The target is a bacterial DUF5615 domain-containing protein.

Target sequence: MARLYTDENFPLPVVEFLRTFGHDVLTARDAGNANLRIPDENVLAFALSNERAVLTRNRRDFMRLHRLQADHAGIIVCTEGSDFESLATRIHEAIATAKSLKGKLIRVNRPSA

Starting minibinder sequence: METEMERQLRQGTAYMRRSVGRFSPRLARSLAEMNLRRLARAERRGEISPELAREIREFLEEVKANA

Every structure and binding outcome described here is computed, and none has been measured.

## Variant 1: position 11

The first variant has arginine in place of Gln11, a residue in the binder's first helix that only grazes target Met1 and Gly22. By the model's reckoning, it is a stronger binder than the starting design, and it becomes the working design. Arg11 rests against both target residues, probably because its longer side chain spans a gap that glutamine leaves.

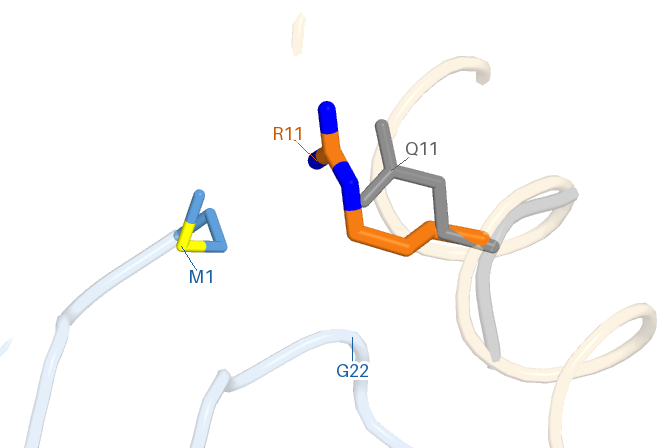
Arginine (orange) in place of binder Gln11 (gray), with target Met1 and Gly22 in blue. Dashes in these pictures mark polar contacts in a single prediction; the text goes by what most predictions agree on, which may be fewer bonds.

## Variant 2: positions 8 and 30

This variant has glutamate in place of Gln8 and proline in place of Ser30. Gln8, in the first helix, brushes target Met1, Phe21, Gly22 and His92, while Ser30, in the second, lies against target Phe17. The pair is a predicted loss for binding and is dropped. The binder docks differently, with Glu8 forming salt bridges to target Arg3 and Arg52 near the like-charged Asp24, and Pro30 meeting target Asn42. Proline may distort the helix, but either mutation could be responsible.

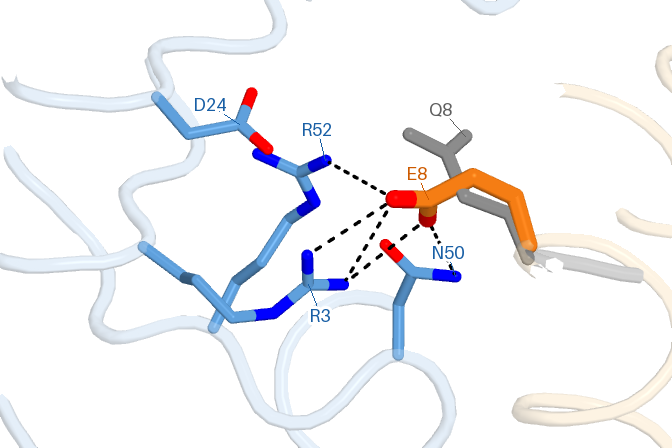
Glutamate in place of Gln8 near target Arg3, Asp24 and Arg52, with the earlier binder overlaid on the variant's pose.

## Variant 3: position 37

Alanine goes in place of Arg37, which reaches from the second helix to form a salt bridge with target Glu85. With this mutation, the binder ends up binding far worse in the prediction, so Arg37 stays. No reliable bound arrangement emerges. Alanine has neither charge nor reach, which suggests that the salt bridge helps anchor the helix.

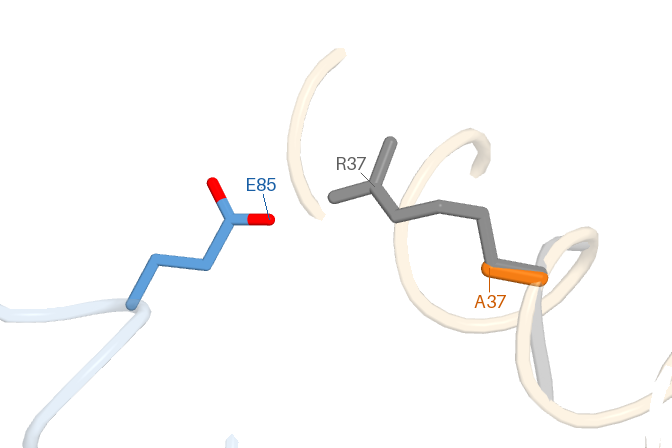
Alanine in place of Arg37 near target Glu85, overlaid on the earlier pose.

## Variant 4: positions 31 and 38

The second helix receives tyrosine in place of Leu31 and glutamine in place of Arg38. Leu31 nestles against target Glu16, Phe17 and Thr20, and Arg38 leans on target Phe21. Together, the mutations push predicted binding sharply downward, and neither is kept. The model cannot place the binder with confidence. Tyrosine may be too bulky for the leucine's space, although its effect is not isolated.

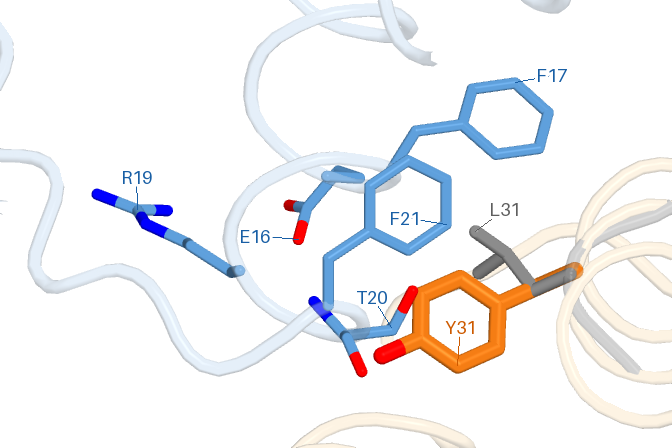
Tyrosine in place of Leu31 near target Glu16, Phe17 and Thr20, overlaid on the earlier pose.

## Variant 5: position 15

Next comes tryptophan in place of Tyr15, a first-helix residue that hydrogen-bonds to target Glu16 and lies across target Arg19 and Thr20. The binder with Trp15 is predicted to underperform the working design by a wide margin, so tyrosine remains. Its position on the target is uncertain. The larger ring probably cannot reproduce tyrosine's fit while presenting a hydrogen-bond donor in the same spot.

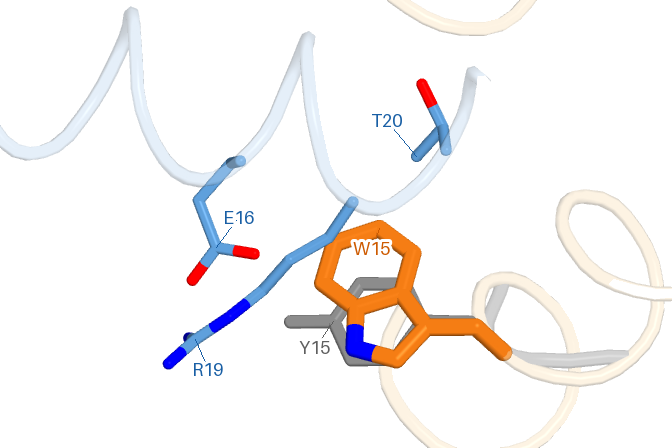
Tryptophan in place of Tyr15 near target Glu16, Arg19 and Thr20, overlaid on the earlier pose.

## Variant 6: positions 23 and 27

This variant has tryptophan in place of Phe23, in the loop after the first helix, and methionine in place of Leu27, in the second helix. Both original residues contact target Glu16. By the model's reckoning, the variant is a far stronger binder, and both mutations join Arg11 in the working design.

Trp23 hydrogen-bonds to target Glu16 and packs against it and Thr20, while Met27 settles on target Pro13 and Phe17. Binder Arg11 gives up its packing against target Gly22. The indole NH offers the carboxylate a partner that phenylalanine lacks, and methionine finds nonpolar neighbors, so either or both may account for the gain.

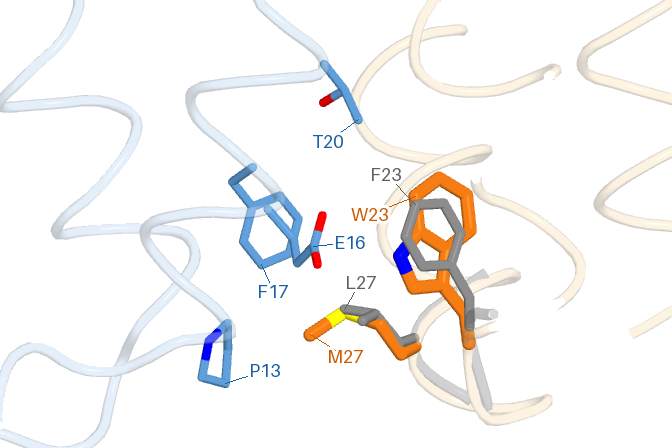
Tryptophan in place of Phe23 and methionine in place of Leu27, with target Pro13, Glu16, Phe17 and Thr20.

## Variant 7: positions 15 and 34

Histidine goes in place of Tyr15, and glutamine in place of Met34. Tyr15 engages target Glu16, Arg19 and Thr20, while Met34, in the second helix, covers target Phe17, Phe21 and Glu85. The combination is a computed loss for binding and is set aside.

His15 keeps the hydrogen bond to target Glu16 but packs only against Arg19. Gln34 leaves target Phe17 and hydrogen-bonds to target Thr89. Target Glu16 also loses a salt bridge with binder Arg22 and its hydrogen bond with binder Trp23. Reduced nonpolar packing at either mutated position is a plausible cause.

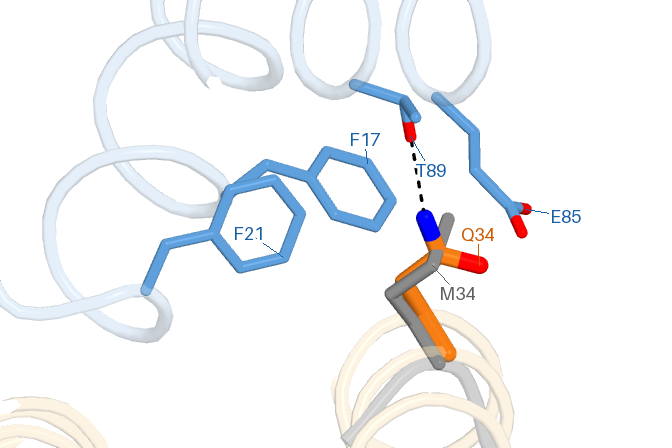
Glutamine in place of Met34, with target Phe17, Phe21, Glu85 and Thr89.

## Variant 8: positions 8 and 38

Here the binder has threonine in place of Gln8, which skims target Met1, Phe21, Gly22 and His92, and valine in place of Arg38, which rests on target Phe21. It ends up with far worse predicted binding, and the working design is unchanged. Thr8 meets target Gly22 and Val38 still reaches target Phe21, but binder Trp23 loses its hold on target Glu16. Both new residues are β-branched and poorly suited to helices, so a subtle shift in the binder might explain that distant loss.

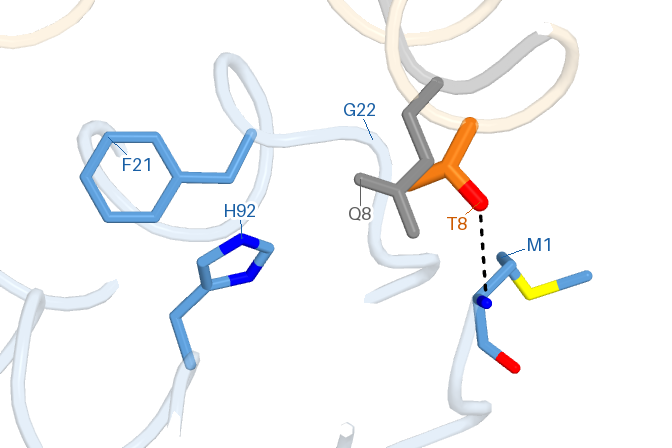
Threonine in place of Gln8, with target Met1, Phe21, Gly22 and His92.

## Variant 9: position 23

The loop receives isoleucine in place of Trp23, which hydrogen-bonds to target Glu16 and lies against it and Thr20. This mutation pushes modelled binding steeply downward and is discarded. The prediction gives no dependable placement. Isoleucine lacks both the broad ring and the side-chain donor, and probably cannot secure the loop to the target.

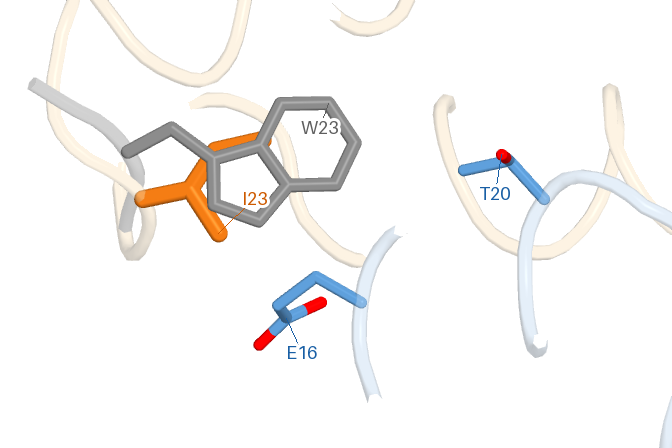
Isoleucine in place of Trp23, with target Glu16 and Thr20.

## Variant 10: position 23

Glutamine now goes in place of Trp23, the loop's partner for target Glu16 and Thr20. The binder with Gln23 is expected to fall far short of the working design, which keeps tryptophan. Gln23 still touches and hydrogen-bonds to target Glu16, but it misses Thr20, and binder Arg22 loses its salt bridge. A donor alone is apparently insufficient without the ring's packing.

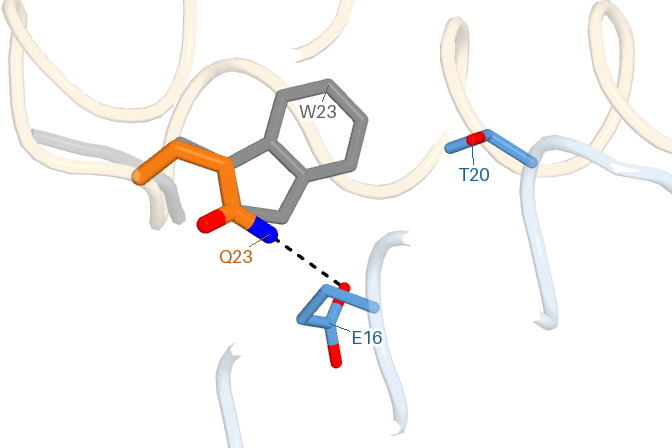
Glutamine in place of Trp23, with target Glu16 and Thr20.

## Variant 11: positions 8 and 12

The first helix takes methionine in place of Gln8 and leucine in place of Gly12. Gln8 makes glancing contact with target Met1, Phe21, Gly22 and His92, as Gly12 does with target Arg19, Thr20 and Gly22. By the model's reckoning, this is a far weaker binder than the working design, and it is not kept. No convincing complex is found. Leucine may crowd a spot where glycine lets the helix approach closely, though methionine could also contribute.

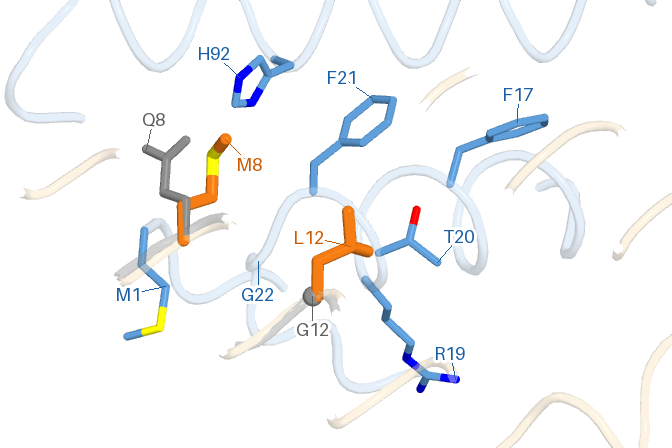
Methionine in place of Gln8 and leucine in place of Gly12 near target Met1, Thr20, Phe21 and Gly22, overlaid on the earlier pose.

## Variant 12: position 38

This variant has tryptophan in place of Arg38, the neighbor of target Phe21. The mutation is roughly binding-neutral in the prediction, so arginine stays. Trp38 contacts target Phe21, Thr89, His92 and Glu93. Binder Gln8 gains hydrogen bonds to the backbone of target Met1 and Phe21 and packs against Gly22, while binder Trp23 loses packing against target Glu16. These changes may offset one another, and added contacts need not improve predicted binding.

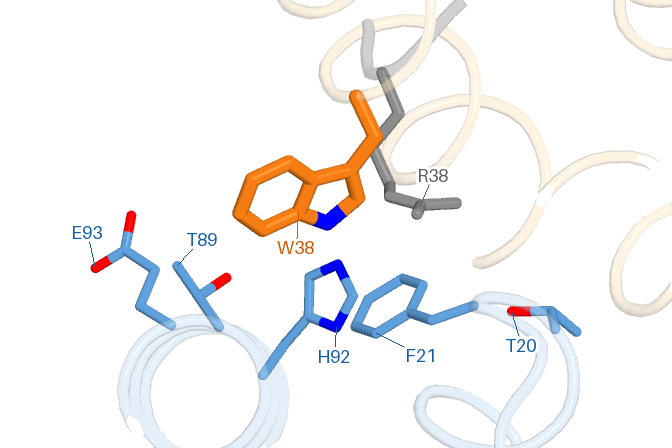
Tryptophan in place of Arg38, with target Phe21, Thr89, His92 and Glu93.

## Variant 13: position 31

Lysine goes in place of Leu31, which sits among target Glu16, Phe17 and Thr20. The binder ends up binding far worse in the model, and leucine is retained. The variant has no well-defined position on the target. Burying a charge beside target Phe17 probably costs more than any attraction to Glu16 repays.

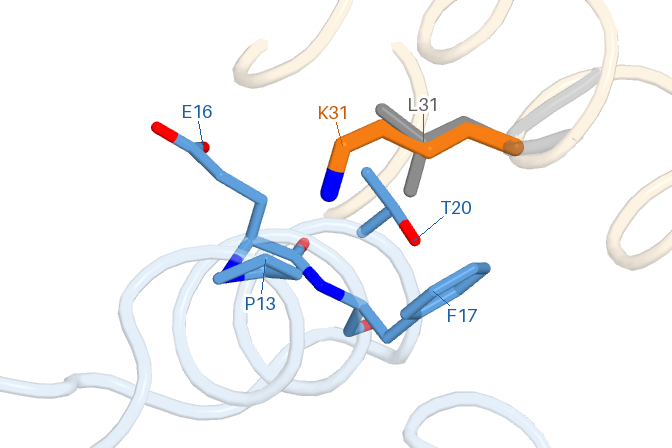
Lysine in place of Leu31 near target Glu16, Phe17 and Thr20, overlaid on the earlier pose.

## Variant 14: position 31

Methionine goes in place of Leu31, facing the same patch of target Glu16, Phe17 and Thr20. The mutation pushes computed binding far downward and is dropped. Met31 touches the same residues, and binder Asn35 gains contact with target Phe21, while binder Trp23 loses packing against target Glu16. These contacts do not explain so large a loss, though leucine's branched shape may matter.

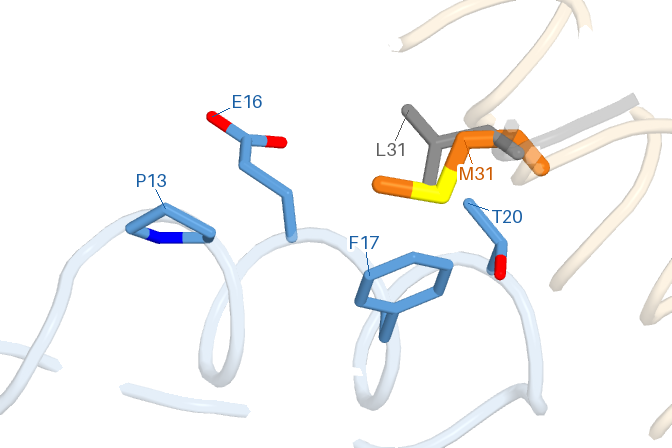
Methionine in place of Leu31, with target Pro13, Glu16, Phe17 and Thr20.

## Variant 15: position 15

This variant has phenylalanine in place of Tyr15, which hydrogen-bonds to target Glu16 and packs against it, Arg19 and Thr20. The binder with Phe15 is predicted to underperform the working design severely, so Tyr15 stays. Its docking cannot be established with confidence. Because only the hydroxyl is removed, the lost hydrogen bond is the likely cause.

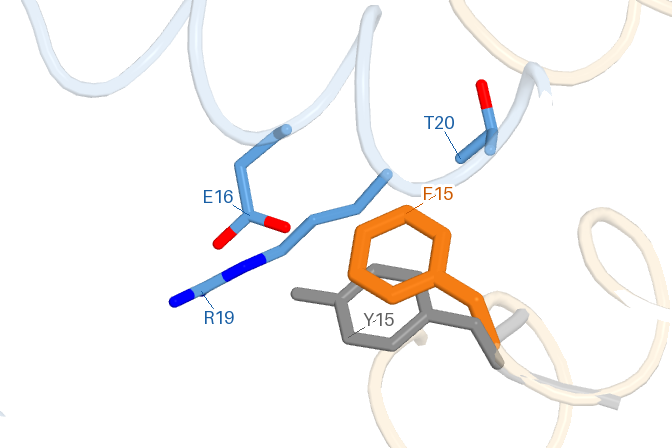
Phenylalanine in place of Tyr15 near target Glu16, Arg19 and Thr20, overlaid on the earlier pose.

## Variant 16: positions 4 and 34

The binder receives lysine in place of Glu4 and asparagine in place of Met34. Glu4, in the first helix, hydrogen-bonds to the backbone of target Met1, and Met34 lies over target Phe17, Phe21 and Glu85. The pair is a predicted loss for binding and is not carried forward.

The binder sits differently, with Lys4 just reaching target Asp30. Asn34 hydrogen-bonds to target His23 and the backbone of target Met1, Phe21 and Gly22, and also touches His92. Either the charge reversal or the loss of methionine's nonpolar surface could unsettle the earlier arrangement.

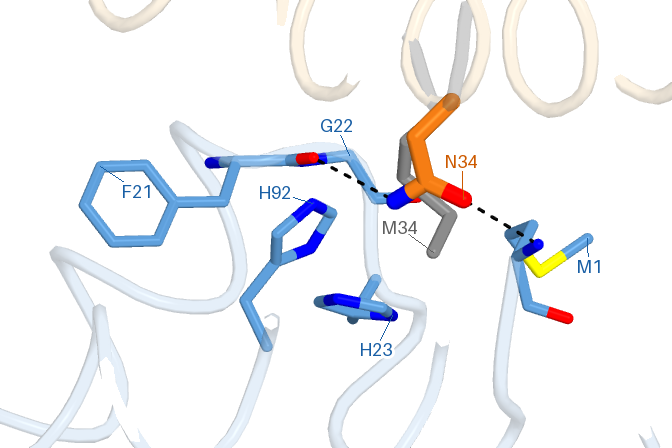
Asparagine in place of Met34 near target Met1, Phe21, Gly22 and His23, with the earlier binder overlaid on the variant's pose.

## Variant 17: positions 23 and 34

Phenylalanine goes in place of both Trp23, which engages target Glu16 and Thr20, and Met34, which covers target Phe17, Phe21 and Glu85. The combination is a modelled loss for binding, and the working design stands. Phe34 keeps methionine's partners, but Phe23 scarcely reaches target Glu16. Binder Gln8 gains a hydrogen bond to target His92, and binder Arg11 trades a hydrogen bond to the backbone of target Gly22 for packing. The diminished loop contact is a likely cause, although Phe34 is not tested alone.

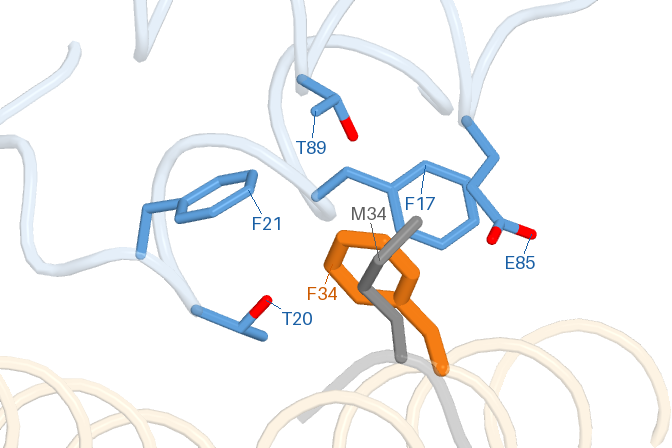
Phenylalanine in place of Met34, with target Phe17, Phe21 and Glu85.

The best design overall carries Arg11, Trp23 and Met27, and it is predicted to bind far better than the starting design, with a confidently modelled interface.

Final sequence: METEMERQLRRGTAYMRRSVGRWSPRMARSLAEMNLRRLARAERRGEISPELAREIREFLEEVKANA

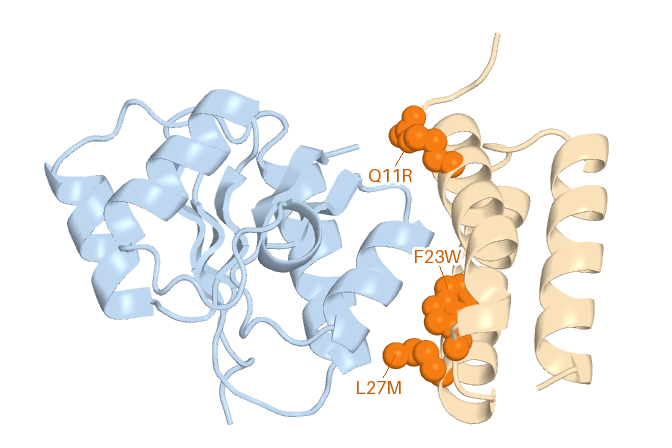
The final complex, with the target in pale blue, the binder in pale orange and the side chains that differ from the start as orange spheres.

The predictions favor a binder that surrounds target Glu16 with polar partners and covers the adjoining Phe17, Thr20 and Phe21. Binder positions 15 and 23 call for rings with a well-placed hydrogen-bond donor, tyrosine and tryptophan respectively, accompanied by a salt bridge from Arg22. Position 31 favors leucine, even over methionine. Methionines at 27 and 34 extend the nonpolar cover, although their evidence comes only from paired mutations. Arginine is favored at 37, opposite target Glu85, and at 11, beside target Met1 and Gly22, while position 38 accepts arginine or tryptophan.

The predictions disfavor removing the donor at 15 or 23, enlarging the ring at 15, giving up the ring at 23, placing lysine at 31 and breaking the salt bridge at 37. Less certainly, since these mutations come in pairs, they also discourage bulk at 12, polar residues at 34, proline at 30 and β-branched residues at 8 and 38.